Side-chain choices in a minibinder against a Hymenobacter STAS/SEC14 domain-containing protein

The target was a STAS/SEC14 domain-containing protein from Hymenobacter: MPILETVLLDTPTLLILHEPRLQLLRVTWRGQYDAKSARTGCEHILAHICHTRCSLMLNDSSEVYGDWWKAGEWVGQVFAFELGKRGIRAVAWINAMDWPSRHSVASTLPHVQGLEVWIFDFDEQDAAYAWLLSQTPPAAA

The starting minibinder was: PEPLTFEEFLKLIRALKRIILEWKAANPGASPGEIEAVRAEFMAIFFRLHYNTDYSPAARRLIQ

Predicted structure:
């Protein structure tokens, strides 16, 4: 196994990986989510950022279904602000296939402030990763 | 017919993601609008295969 990443959380529904070389947090959501479980997952992410030095987050929700729109204001206003406070500069958000989940993402985005967020579709994992790498400051020579 | 298990759900969504990636590779000239139309079609397929128990056998065959 390469030493390029560390597992911070690995449950059936939420995987959090750390790529220290890139200061990148990889979050993979899986299965059904509602407002309560979406908020709980966000709280796990915030807890693990404190133990890393991440500036970038890949937020992969391509394997999510369910309607979590009632958490959208909290995710956009509170969670995104807390990510910024902990050093996150840019988030690539990979969207779901399930229509209610996609609607939940759309309802969240207007609440986001002070954080660079780009939406990618469920088939665009490579583009999302490449975009995040373009957000990394050049390494010192 | 039985609902998809958690593992079958994951295999289904990964199979659909692989198929759209293969379609894009076979259609490198596709416009953004054409790609968006294919995504909409896959979203409809996912809905039928995952939420409709009458389609569960088809979903299981897709993820074999």
């Amino acid at each position: 196994m390469p030493i390029l990443e560390t597992v911070l959380l690995d449950t059936p529904t939420l995987l959090i990986l750390h790529e220290p070389r890139l200061q990148l947090l990889r979050v993979t959501w899986r299965g059904q989510y509602d407002a309560k479980s979406a908020r709980t997952g966000c709280e796990h992410i915030l807890a693990h950022i404190c133990h890393t030095r991440c500036s970038l987050m890949l937020n992969d929700s391509s394997e999510v279904y369910g309607d979590w729109w009632k958490a959208g204001e909290w995710v956009g206003q509170v969670f995104a602000f807390e990510l910024g406070k902990r050093g996150i500069r840019a988030v690539a958000w990979i969207n779901a296939m399930d229509w209610p989940s996609r609607h939940s993402v759309a309802s969240t985005l207007p609440h986001v402030q002070g954080l660079e967020v780009w939406i990618f579709d469920f088939d665009e994992q490579d583009a999302a990763y490449a975009w995040l790498l373009s957000q990394t400051p050049p390494a010192a020579a | 017919p039985e609902p998809l298990t958690f593992e079958e759900f994951l295999k289904l969504i990964r199979a659909l993601k692989r198929i759209i990636l293969e379609w894009k590779a076979a259609n490198p000239g596709a416009s953004p609008g054409e790609i968006e139309a294919v995504r909409a079609e896959f979203m409809a397929i996912f809905f039928r295969l995952h939420y409709n128990t009458d389609y569960s056998p088809a979903a299981r065959r897709l993820i074999q």

Every structure and outcome described here came from a computed picture of the interface, and none was measured in an experiment.

The first candidate carried F9K, in the binder's first helix, and came out ahead in the prediction. Phenylalanine had rested against the target's G31, E63 and Y65. Lysine kept only Y65, and the binder's F6 lost the target's R30. The contacts did not explain the gain, though a flexible, positive side chain may have suited the neighborhood of acidic E63. This candidate became the current lead.

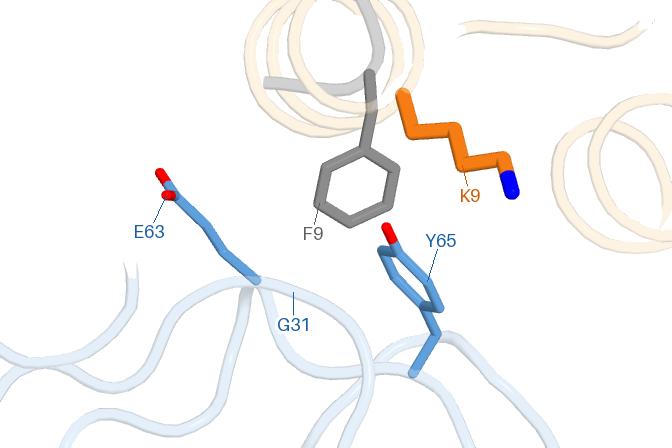
F9K beside target residues G31, E63 and Y65, with the old side chain in gray, the new one in orange and the target's residues in blue. Each close-up shows one of several predicted models, with close polar atoms joined by dashes; the description keeps to bonds found in a majority of the models.

With L10E, one position along, predicted binding was essentially unchanged. Leucine had leaned on the target's R30, whereas glutamate only grazed R30 and P12. Despite the opposite charges, no salt bridge formed, and the mutation was not kept.

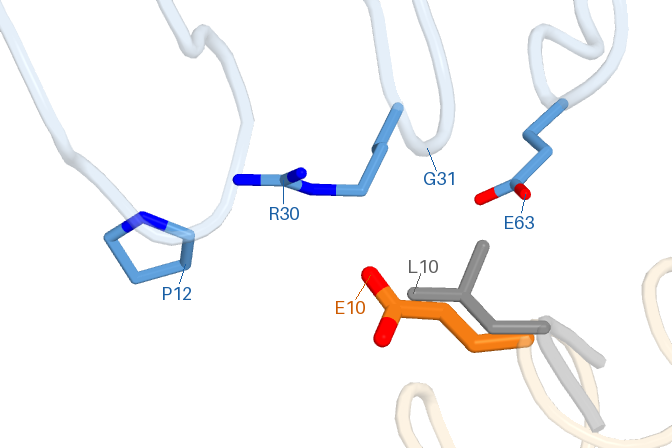
L10E with target residues P12, R30, G31 and E63.

R14K, also in the first helix, came out level with the current lead in the prediction. Lysine preserved arginine's packing and salt bridge with the target's E63 and no longer placed a positive charge close to the target's R30. Any relief from repulsion brought no net benefit, so arginine stayed.

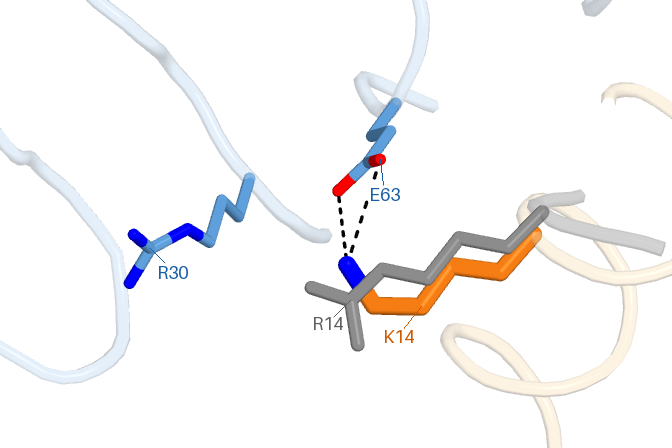
R14K near the target's R30 and E63.

The candidate with I20Y was expected to be a weaker binder. Isoleucine, farther along the first helix, had touched the target's D123. Tyrosine added a hydrogen bond to it and reached F122, but elsewhere the binder's F6, I13 and F46 lost the target's P12, M97 and Y65, respectively. Although other contacts appeared, accommodating the large ring may have disturbed the wider fit. Isoleucine was retained.

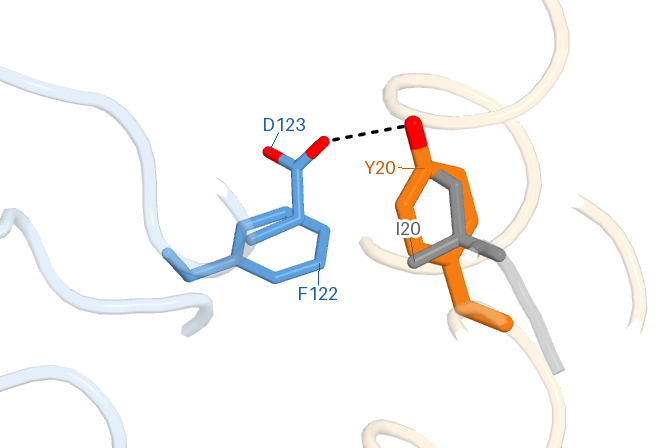
I20Y alongside the target's F122 and D123.

F42I, in the second helix, was expected to enhance affinity. Phenylalanine had made no consistent contact with the target, while isoleucine settled against its M97 and F122. The smaller, branched side chain probably fitted this hydrophobic patch more easily. The binder's K24 also gained a hydrogen bond to the backbone of the target's D123, although its K17 lost a salt bridge to the target's E63. The current lead now carried both F9K and F42I.

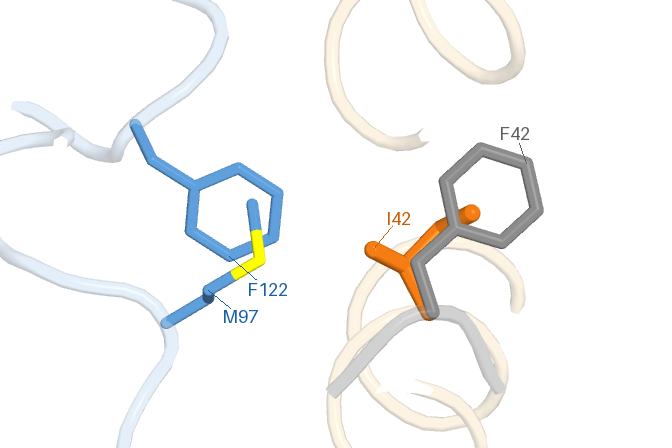
F42I with target residues M97 and F122.

L10S left predicted binding about where it was. Serine gave up leucine's contact with the target's R30 and only brushed E63, while the binder's F6 picked up the target's R30 and G31. Together with L10E, this suggested that position 10 contributed little. Leucine remained.

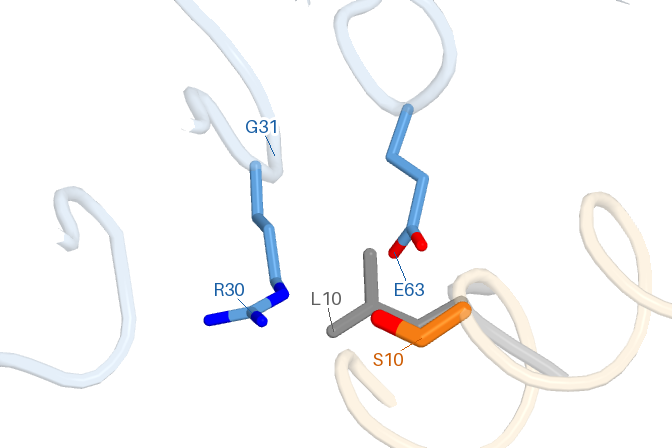
L10S near the target's R30, G31 and E63.

The K9Y candidate came out behind in the prediction. Both side chains lay against the target's Y65, but with tyrosine the binder's I13 lost its own contact there. That shift alone was weak evidence for a cause. Lysine had now been preferred over two aromatic residues, suggesting that flexibility or charge served this site better than a ring, and it was kept.

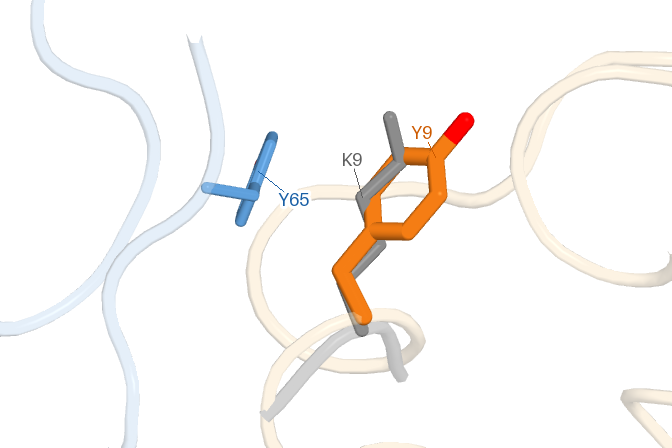
K9Y next to the target's Y65.

K17R, in the first helix, was expected to make little difference to affinity. Arginine kept lysine's hydrogen bond to the target's S62, exchanged packing on S62 for F122, and formed a salt bridge with E63. Either long, basic side chain seemed adequate, and the current lead stood.

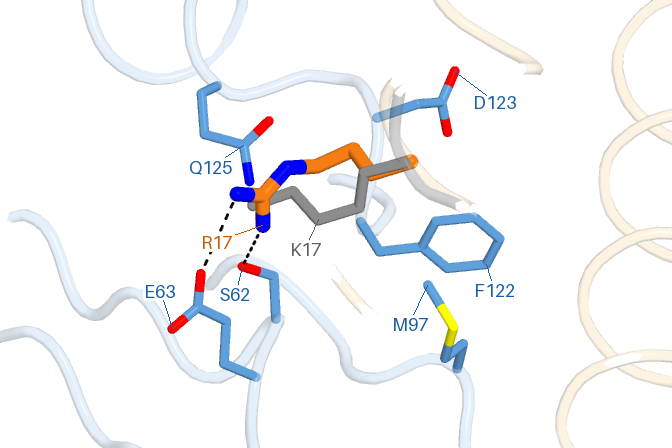
K17R among target residues including S62, E63 and F122.

Predicted binding held steady with K24N. Lysine, late in the first helix, had made both a salt bridge and a backbone hydrogen bond with the target's D123. Asparagine offered hydrogen bonding without the charge, so that salt bridge appeared dispensable. The mutation was not adopted.

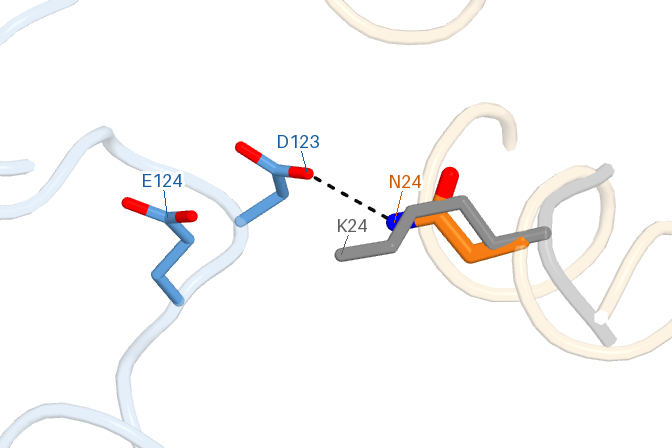
K24N beside the target's D123 and E124.

H50Y, in the second helix, was expected to reduce affinity. Tyrosine met the target's Y65 as histidine had, but the binder's F46, a turn away, lost its contact with Y65. The larger ring may have crowded this spot, though the contacts did not settle the matter. Histidine stayed.

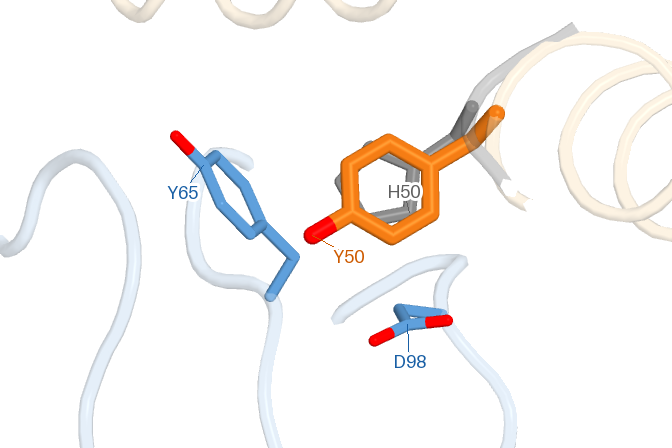
H50Y with target residues Y65 and D98.

With R39Y, predicted binding was sharply reduced. From the second helix, arginine had formed salt bridges with the target's D121, D123 and E124 while lying against D121, F122 and D123. Tyrosine touched M97 and F122 and hydrogen-bonded to the M97 backbone, but every one of those salt bridges was gone. The likely lesson was that this acidic cluster needed a positive partner, for which a neutral ring could not substitute. The mutation was dropped.

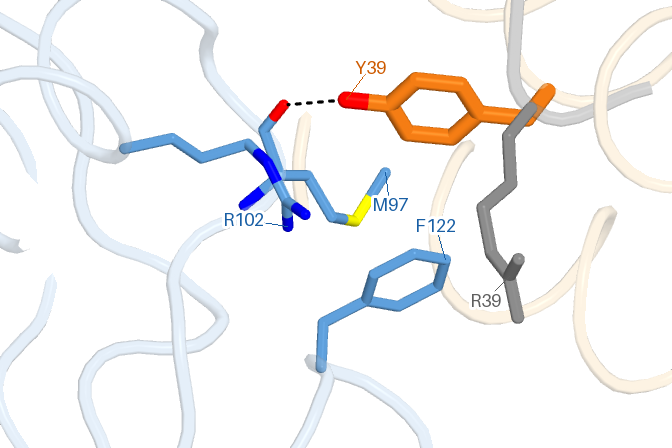
R39Y with the target's M97, R102 and F122, the old binder laid onto the new pose.

M43Y, one turn along, roughly tied with the current lead in the prediction. Methionine had nestled among the target's M97, W99, R102 and F122. Tyrosine kept those neighbors and added hydrogen bonds to R102 and D121. Such bonds replace ones made with water, which may be why they brought no advantage. Methionine was retained.

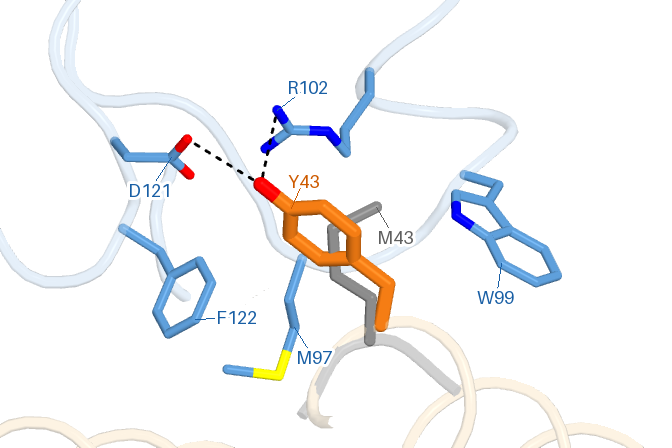
M43Y among the target's M97, W99, R102, D121 and F122.

The E36L candidate was expected to bind about as well as the current lead. Glutamate, early in the second helix, had sat near the target's similarly charged D121. Leucine removed that pairing but found no lasting contact of its own. The repulsion was probably mild, and the mutation was set aside.

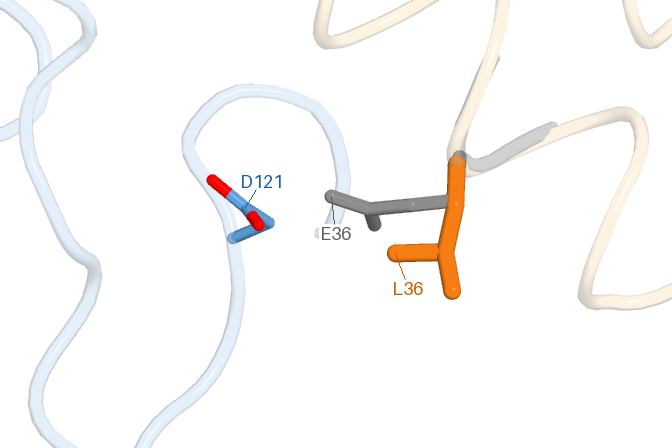
E36L and the target's D121.

Y51R did not appreciably move predicted binding. Tyrosine, late in the second helix, had packed against the target's D98 and hydrogen-bonded to it. Arginine instead formed a salt bridge with D98 and touched P100. This looked like an even trade between polar interactions, and tyrosine stayed.

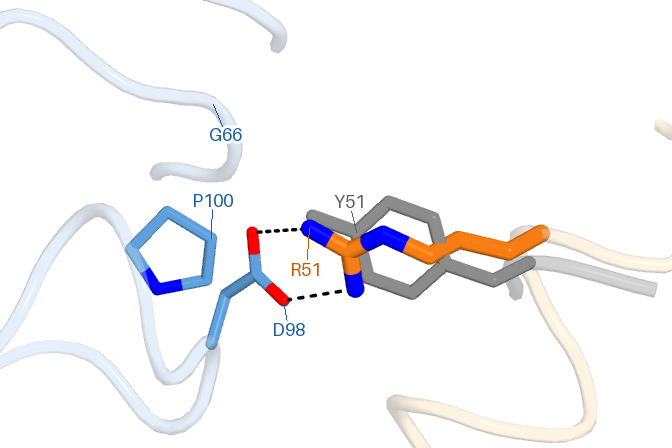
Y51R near target residues G66, D98 and P100.

For M43F, expected affinity was much the same. Phenylalanine maintained methionine's contacts with the target's M97, R102 and F122, though not W99. As with tyrosine, the site seemed to accept a ring without rewarding it, so the current lead was unaltered.

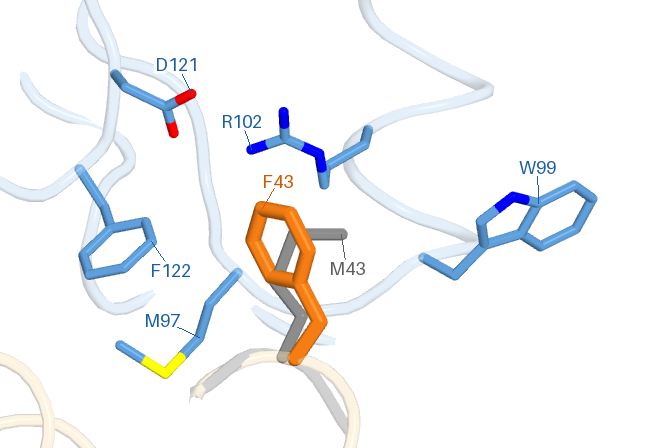
M43F with the target's M97, W99, R102, D121 and F122.

K24L came out neither ahead nor behind in the prediction. Leucine only skimmed the target's D123, giving up both the salt bridge and the backbone hydrogen bond. The contrast with R39Y suggested that salt bridges involving the same target residue could differ greatly in value. The mutation was not carried forward.

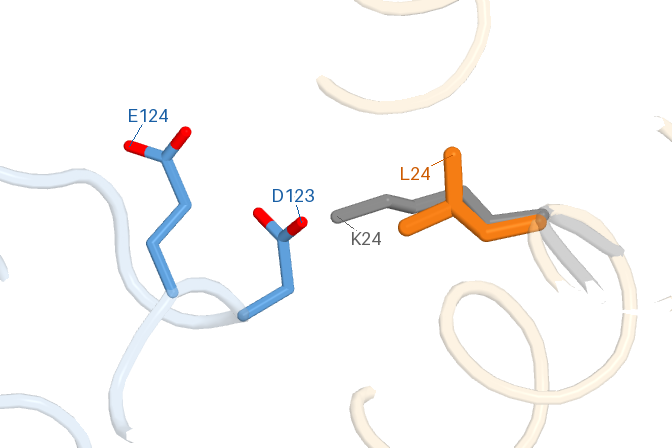
K24L alongside target residues D123 and E124.

With F46Y, in the second helix, predicted binding was about the same. Phenylalanine had contacted the target's Y65, M97 and D98. Tyrosine gained a hydrogen bond to D98 but lost Y65, and the binder's F6 came away from the target's P12 and T13. Gains and losses may have cancelled, and phenylalanine remained.

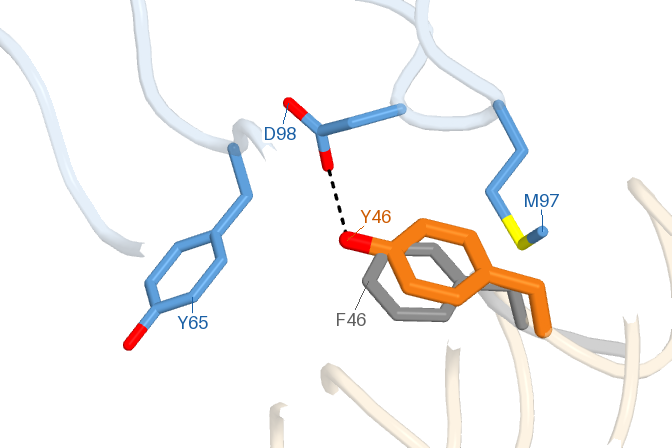
F46Y beside the target's Y65, M97 and D98.

K24R was expected to leave affinity essentially unchanged. Arginine kept the salt bridge to the target's D123 but lacked lysine's backbone hydrogen bond. This matched the tolerance seen with asparagine and leucine, and lysine was kept.

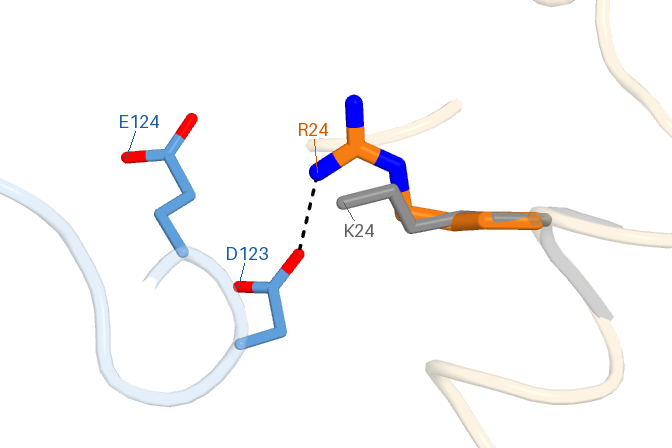
K24R with the target's D123 and E124.

The best design overall carried F9K and F42I. It came out far ahead of the start in the prediction and had a confidently modelled interface.

Its sequence was: PEPLTFEEKLKLIRALKRIILEWKAANPGASPGEIEAVRAEIMAIFFRLHYNTDYSPAARRLIQ

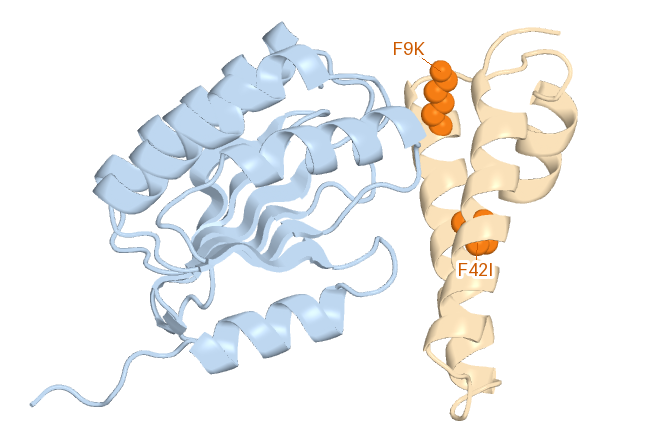
The whole final complex, with the target in pale blue, the binder in pale orange and the side chains changed by F9K and F42I as orange spheres.

Taken together, the predictions favored a binder that met the target's acidic cluster with positive charge and its neighboring hydrophobic patch with well-fitted nonpolar side chains. The binder's R39, facing the target's D121, D123 and E124, appeared the most important of the residues tested. Against the target's M97 and F122, isoleucine was preferred to phenylalanine at binder position 42, while position 43 accepted methionine, phenylalanine or tyrosine. Near the target's Y65, the predictions favored lysine at position 9 and histidine at 50.

Elsewhere on the binder there was latitude. Positions 14 and 17 took either lysine or arginine near the target's S62 and E63, and positions 10, 24, 36, 46 and 51 tolerated every replacement tried. The choices to avoid, according to the predictions, were an aromatic ring at position 9 and tyrosine at 20, 50 and above all 39. An added hydrogen bond or salt bridge was not in itself enough to improve predicted binding.